Student: The target is the uncharacterized Bacillus anthracis protein pXO2-82/BXB0112/GBAA_pXO2_0112.

Target sequence: MSQNNFYMVEHVDQVKNEVHLSKYLFNKQVIVKVSEKEAAAYAEFMNGAVEHDSIPFVKYDEERGLICE

Starting antibody Fv, numbered sequentially along each chain: VH: QVQLQQSGPRLVRPSQTLSLTCAISGDSVSNEDIVWSWIRQSPSRGLEWLGRTLFDGEPYNDYAVSVKSRITVNPDTSRNQFTLQLNSVTPEDTALYYCARSEVDFDRPTLHGVDYWGQGTLVTVSS VL: QSALTQPASVSGSPGQSITISCTGTSSDVGRLLGVNWYQQHPDKAPKVLLYEAFKRASGVSSRFSGSKSGNTASLTISGLQAEDQADYHCSSLLRNFLTVFGGGTKLTVL

Here is the predicted structure of the unmutated complex.
Amino acid sequence: MSQNNFYMVEHVDQVKNEVHLSKYLFNKQVIVKVSEKEAAAYAEFMNGAVEHDSIPFVKYDEERGLICE
Amino acid sequence: QVQLQQSGPRLVRPSQTLSLTCAISGDSVSNEDIVWSWIRQSPSRGLEWLGRTLFDGEPYNDYAVSVKSRITVNPDTSRNQFTLQLNSVTPEDTALYYCARSEVDFDRPTLHGVDYWGQGTLVTVSS
Amino acid sequence: QSALTQPASVSGSPGQSITISCTGTSSDVGRLLGVNWYQQHPDKAPKVLLYEAFKRASGVSSRFSGSKSGNTASLTISGLQAEDQADYHCSSLLRNFLTVFGGGTKLTVL
Repeated sequence: MSQNNFYMVEHVDQVKNEVHLSKYLFNKQVIVKVSEKEAAAYAEFMNGAVEHDSIPFVKYDEERGLICE
Repeated sequence: QVQLQQSGPRLVRPSQTLSLTCAISGDSVSNEDIVWSWIRQSPSRGLEWLGRTLFDGEPYNDYAVSVKSRITVNPDTSRNQFTLQLNSVTPEDTALYYCARSEVDFDRPTLHGVDYWGQGTLVTVSS
Repeated sequence: QSALTQPASVSGSPGQSITISCTGTSSDVGRLLGVNWYQQHPDKAPKVLLYEAFKRASGVSSRFSGSKSGNTASLTISGLQAEDQADYHCSSLLRNFLTVFGGGTKLTVL
């Protein structure tokens, strides 16, 4: 069981409603399909992180394939 | 006490593959809380991180963009070591090569600085 | 050209304080993730002084302290001693989780 569940939001594709994630320290990328409303929210989260010079980390449940909290 | 012992050739001809080995004592290459890295140092570029391996049920690697097309880092759990292979070397690859150990804390997350270094291997790439 | 910029050299006299900076080269590099500082004497491997910008490694004198503001980290050496003459390197994890080193700073104690 991986100890690492921290992922950075790299990109939000609001046309395809996809959130592109990169696993902390690993060469592993994941694309998560989300709702249109969720895609907009993650895009706003990412823009806020850039504005405040912070890293948009999320936790990702690899077994369920879902972003959690 | 952790100790990193390097071995490998000191002279490599251009276009050949540079291969170095780092043998570990006092720890395990498969320790899931440790990142194992290769770092080189030259007068023209200073310290350069080349790549790392991290064991999490299996090895995961990441490499510096400048060498990504030519580099492989392989852990060897049976010999408790990890290797560097750098293909198609040029004189620009002449450097002092170090293997390195760093702790990682996945609860924060945090990657710590290098706490143990190998003794260094000066590799010259020349015809 | 390094993603992290350090002054090429600094100097100070015994007993003084000096500060070495380490700056990301653009805002696109983003936040420095876990800045480390290393001391390197001639013909020796680097030795970690600080990690996470301001936490001292085991056995490191309290004369060494660190700070970070924006995309700049600083190493301060107080009570400068002759033995502090060395090269000093910063490193950080970038937003793409690759590790980079600064170009290094040569400290001369006069």

Tutor: The structures here are modelled, so read every effect on binding as a prediction, not a measurement.

Student: The first step changes VH proline 109 to glycine and VL arginine 31 to glycine. The proline rests against target Phe6, Tyr24 and Phe57; the arginine touches target Asp53 and Ser54, hydrogen-bonding to the Asp53 backbone. Compared with the starting design, our reference, does binding improve?

Tutor: No, predicted binding declines, and the reference stays. No reliable pose emerges. Glycine probably costs both contact surface and loop rigidity, though neither change can be singled out.

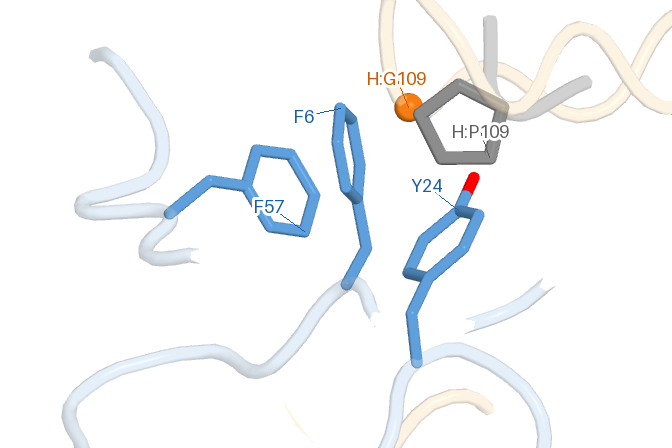
VH proline 109 (old side chain, gray) to glycine (new, orange), with target Phe6, Tyr24 and Phe57 (blue). The close-ups each come from a single predicted structure, whose polar contacts are dashed; the description keeps to bonds found in a majority of the models.

Student: VL Arg95, in CDR-L3, only grazes target Met8. Does changing arginine 95 to serine do anything to binding at all?

Tutor: Not really; it is predicted to be neutral and is not kept. Serine also grazes Met8, suggesting the arginine contributes little here.

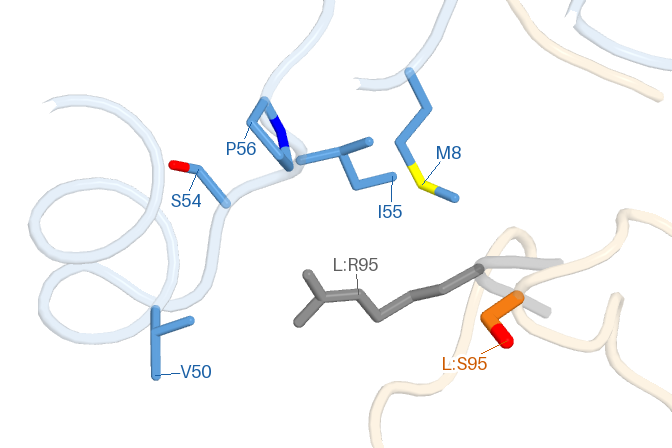
VL arginine 95 to serine, with target Met8, Val50 and Ile55.

Student: VH Leu54, in CDR-H2, touches target Phe26, while VL Gly34, in CDR-L1, has no steady contact. Say what leucine 54 to isoleucine plus glycine 34 to phenylalanine does to the interaction.

Tutor: The pair tightens the modelled interaction and becomes the reference. VH Ile54 meets target Leu25, and VL Phe34 lies against target Tyr24, Ile55 and Phe57. VH Thr110 gains a backbone hydrogen bond to target Tyr24, and VL Arg95 a salt bridge with target Glu10. The ring plausibly fills a hydrophobic gap, but this step cannot divide the credit.

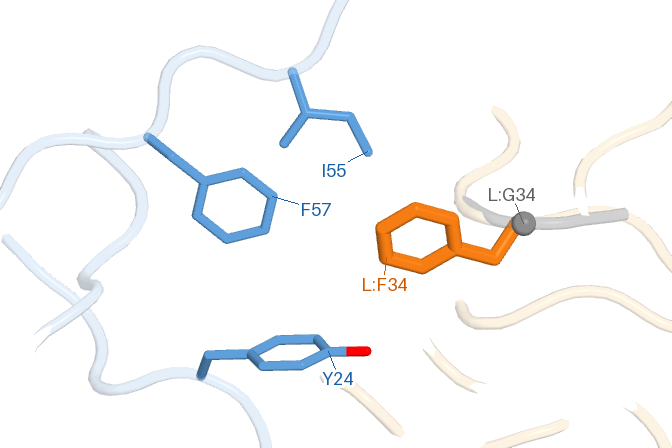
VL glycine 34 to phenylalanine, with target Tyr24, Ile55 and Phe57 and the old binder laid onto the new pose.

Student: VL Lys55, in CDR-L2, has no steady contact, and VL Arg95 now pairs with target Glu10. Would lysine 55 to isoleucine with arginine 95 to serine strengthen the grip?

Tutor: No, predicted binding stays roughly level, and the reference stands. VL Ile55 finds no partner, and VL Ser95 only brushes target Met8 and Glu10. A new salt bridge between VL Arg31 and target Asp53 may offset the lost one.

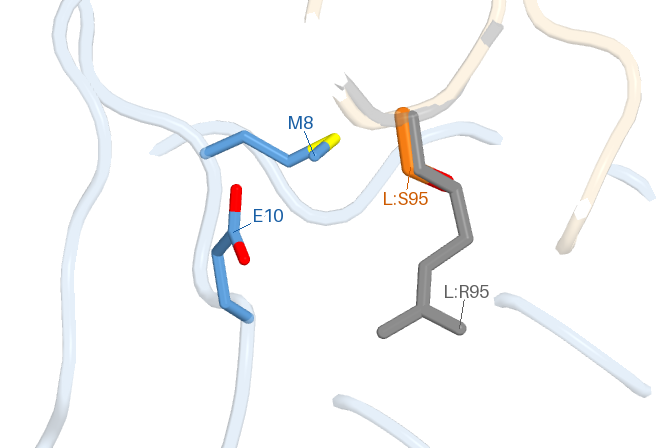
VL arginine 95 to serine, with target Met8 and Glu10.

Student: In CDR-H3, VH Asp107 grazes target Gln3 and Phe6, and the VH Thr110 backbone bonds to target Tyr24. Would you expect aspartate 107 to serine with threonine 110 to isoleucine to destabilise the complex?

Tutor: Yes, it is predicted to be far less stable, so both are dropped. VH Ser107 skims target Phe6, VH Ile110 loses the hydrogen bond, and VL Leu93 loses target Tyr24 and Leu25. Either change might reshape the loop.

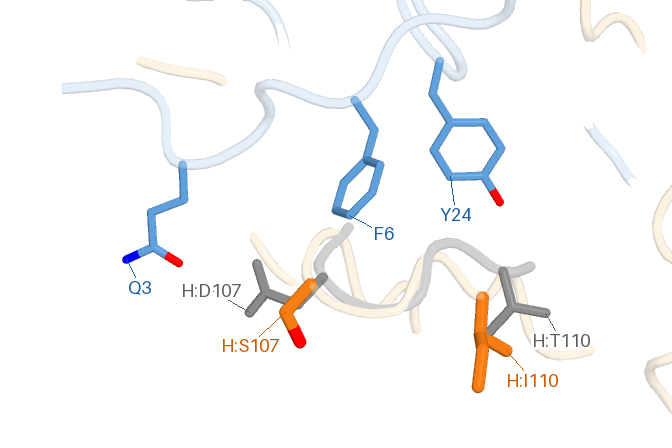
VH aspartate 107 to serine and threonine 110 to isoleucine, with target Gln3, Phe6 and Tyr24.

Student: VH Ile54 touches target Leu25, and VL Arg31 hydrogen-bonds to the backbone of target Ser54. In your opinion, do isoleucine 54 to tyrosine and arginine 31 to tyrosine push affinity up or down?

Tutor: Far down, by prediction, and neither is kept. Without a trustworthy pose, crowding by the rings or loss of arginine's polar contact is only a guess.

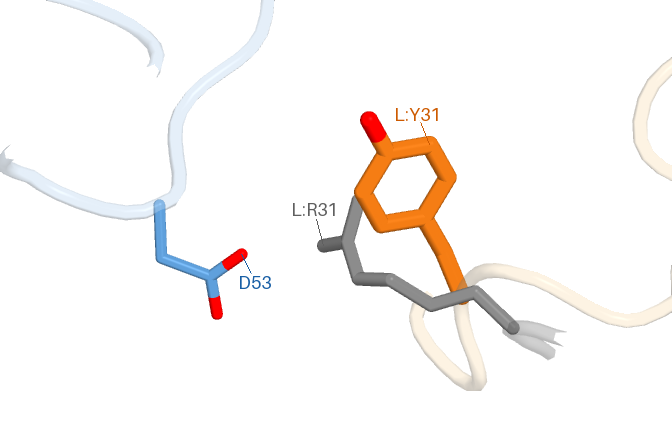
VL arginine 31 to tyrosine, with target Asp53 and the old binder laid onto the new pose.

Student: VH Glu32, in CDR-H1, has no steady contact, and VH Asp107 brushes target Gln3 and Phe6. Against the reference, does glutamate 32 to histidine with aspartate 107 to leucine improve binding?

Tutor: No, computed binding declines, so the reference holds. VH His32 reaches target Met1 and VH Leu107 meets target Gln3, while VL Phe34 loses target Phe57. These contacts do not clearly explain the decline; perhaps the aspartate supports its loop's shape.

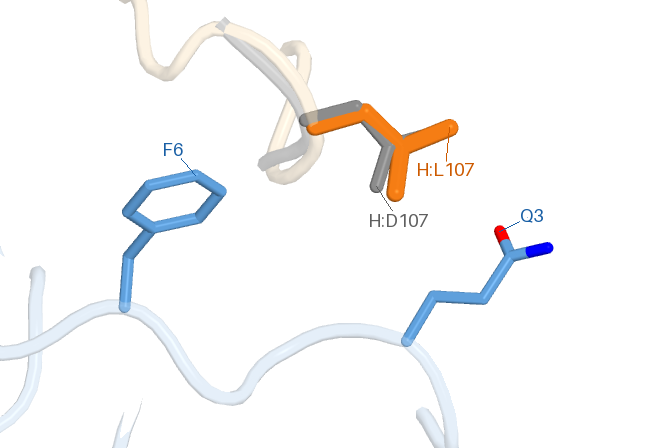
VH aspartate 107 to leucine, with target Gln3 and Phe6.

Student: VH Val114, in CDR-H3, makes no steady target contact, and VL Arg95 still pairs with target Glu10. Does valine 114 to isoleucine with arginine 95 to serine do anything to binding?

Tutor: Yes, it slightly strengthens predicted binding, and both join the reference. VH Ile114 also lacks steady contact, and VL Ser95 gives up the salt bridge, so contacts do not explain the gain. Since serine looks neutral in earlier steps, isoleucine may help the antibody's internal packing, but it is not tested alone.

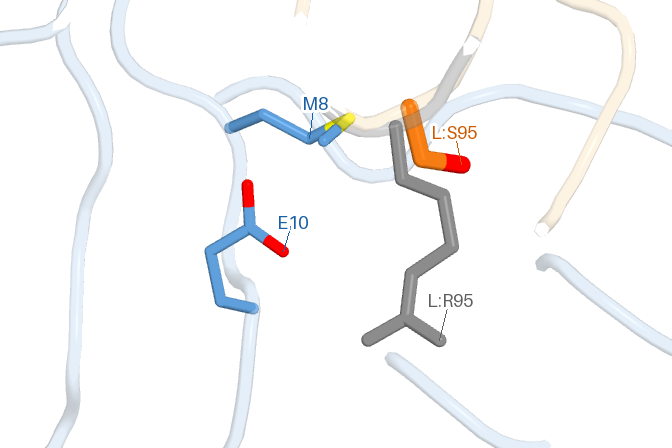
VL arginine 95 to serine, beside target Met8 and Glu10.

Student: VH Thr110 bonds through its backbone to target Tyr24. Say what threonine 110 to proline does to the interaction.

Tutor: It greatly loosens the predicted interaction and is discarded. The pose is uncertain, but proline lacks an amide hydrogen and restricts the backbone, so it could disrupt that bond or bend the loop.

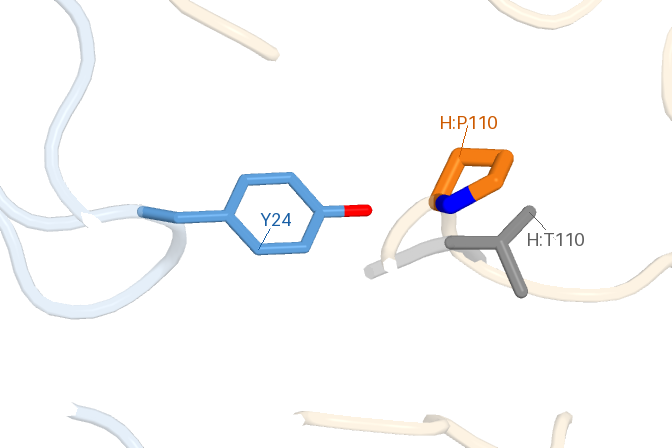
VH threonine 110 to proline, with target Tyr24.

Student: VH Asp107 skims target Gln3 and Phe6, and VL Ser95 skims target Met8 and Glu10. Would aspartate 107 to glutamate with serine 95 to arginine strengthen the grip?

Tutor: No, the modelled grip weakens, and the reference stays. Yet VH Glu107 hydrogen-bonds to target Asn4, and VL Arg95 regains its salt bridge with target Glu10. The added contacts leave the result unexplained, though pulling charged groups out of water may cost more than their bonds repay.

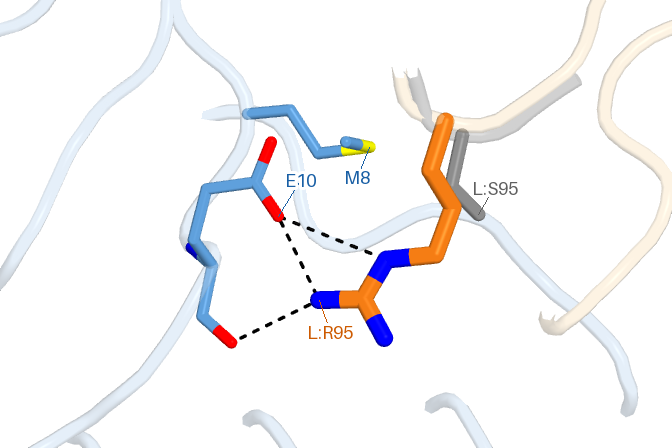
VL serine 95 to arginine, with target Met8 and Glu10.

Student: VH Glu32 now just brushes target Met1. Would you expect glutamate 32 to phenylalanine to destabilise the complex?

Tutor: No, the complex is predicted to be stabilised, and this becomes the reference. VH Phe32 lies against target Gln3 and Asn4. A flat, uncharged ring probably covers these neutral amides better than a carboxylate that prefers water.

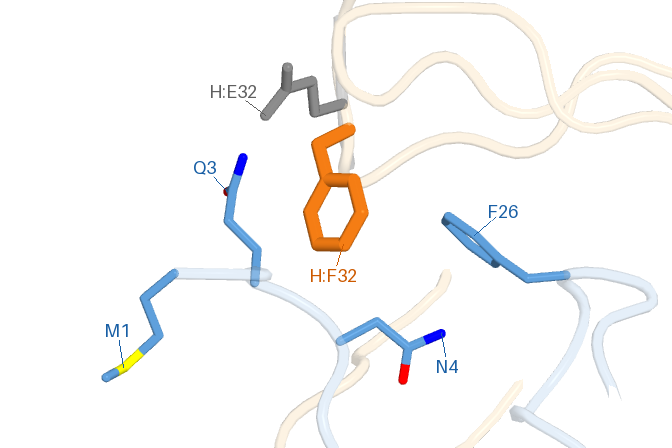
VH glutamate 32 to phenylalanine, with target Met1, Gln3, Asn4 and Phe26.

Student: VH Phe32 covers target Gln3 and Asn4, and VH Phe106, in CDR-H3, nestles among target Asn4, Tyr24, Leu25 and Phe26. Compared with the reference, do phenylalanine 32 to histidine and phenylalanine 106 to histidine improve binding?

Tutor: No, predicted binding declines sharply, and neither is kept. No dependable pose results. Smaller, more polar rings probably suit this largely hydrophobic surface poorly, though each change's share is unknown.

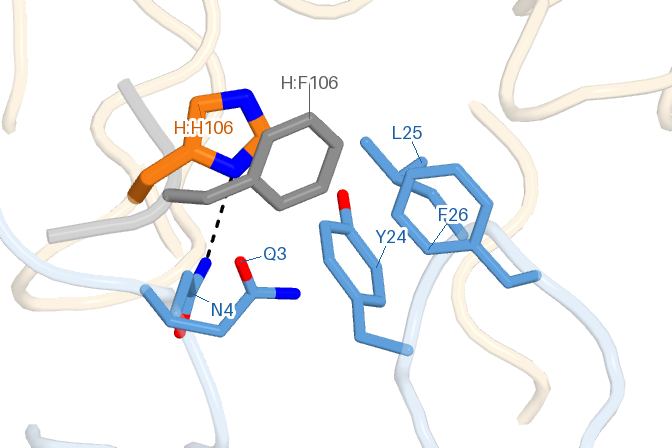
VH phenylalanine 106 to histidine, with target Asn4, Tyr24, Leu25 and Phe26.

Student: VL Phe34 sits against target Tyr24 and Ile55. Does phenylalanine 34 to glycine do anything to binding?

Tutor: Yes, it greatly weakens computed binding, so phenylalanine stays. Glycine makes no steady contact, and VH Thr110 loses its bond to target Tyr24. This lone change suggests that the ring both supplies hydrophobic contact and helps position that tyrosine against CDR-H3.

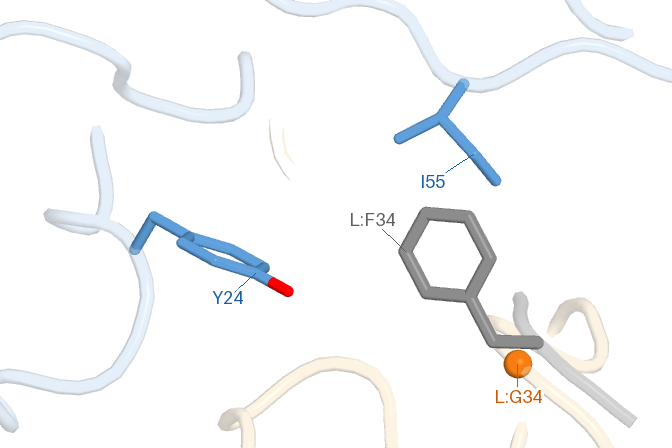
VL phenylalanine 34 to glycine, with target Tyr24 and Ile55.

Student: VH Phe32 rests on target Gln3 and Asn4, and VH Asp107 grazes target Gln3 and Phe6. Say what phenylalanine 32 to glutamate with aspartate 107 to alanine does to the interaction.

Tutor: It greatly loosens the modelled interaction, and the reference stands. VH Glu32 has no steady contact, VH Ala107 only skims target Phe6, and VL Leu93 loses target Tyr24 and Leu25. Removing the helpful ring likely explains some of this, and the alanine may add to it.

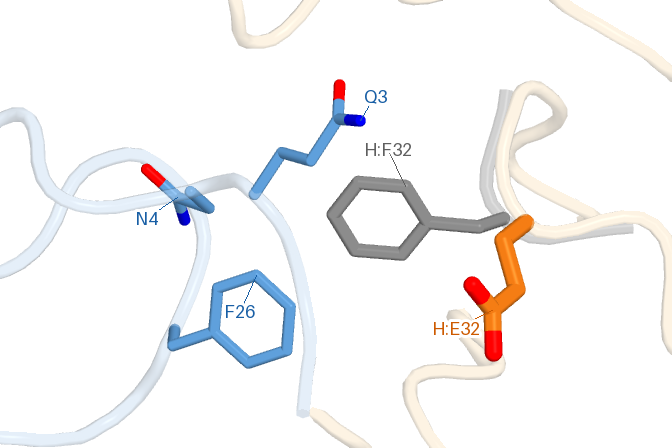
VH phenylalanine 32 to glutamate, with target Gln3, Asn4 and Phe26.

Student: Which design comes out best overall?

Tutor: The one carrying VH Phe32, Ile54 and Ile114 with VL Phe34 and Ser95. It is predicted to bind far better than the start, with moderate confidence in its interface.

Its sequence: VH: QVQLQQSGPRLVRPSQTLSLTCAISGDSVSNFDIVWSWIRQSPSRGLEWLGRTIFDGEPYNDYAVSVKSRITVNPDTSRNQFTLQLNSVTPEDTALYYCARSEVDFDRPTLHGIDYWGQGTLVTVSS VL: QSALTQPASVSGSPGQSITISCTGTSSDVGRLLFVNWYQQHPDKAPKVLLYEAFKRASGVSSRFSGSKSGNTASLTISGLQAEDQADYHCSSLLSNFLTVFGGGTKLTVL

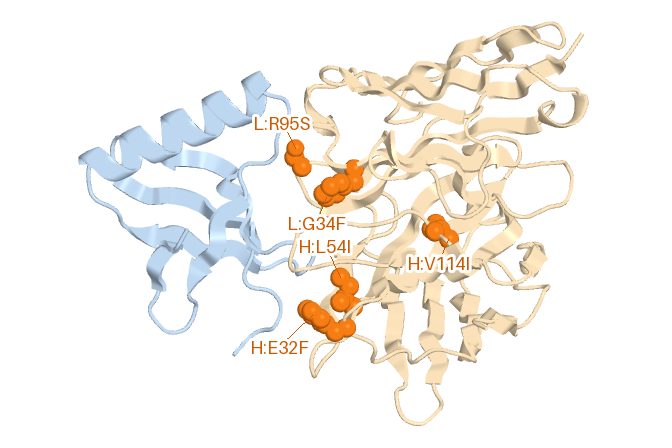
The final complex, with the target pale blue, the binder pale orange and side chains that differ from the start as orange spheres.

Student: What does this target want from a binder?

Tutor: The predictions favor hydrophobic cover over target Tyr24, Leu25, Phe26 and Ile55. The clearest evidence is for phenylalanine at VL 34 and, beside target Gln3 and Asn4, at VH 32. VH Ile54, Phe106 and Pro109 and VL Leu93 and Phe97 extend that cover, though none is tested alone. The favored design also keeps VH Thr110, whose backbone bonds to target Tyr24, and the positive VL Arg31 beside target Asp53. A small serine suffices at VL 95.

The predictions argue against trading interface rings for glycine or polar residues, putting proline at VH 110, or adding salt bridges for their own sake. They also favor leaving VH Asp107 alone: every replacement fares worse, although each comes with a second change.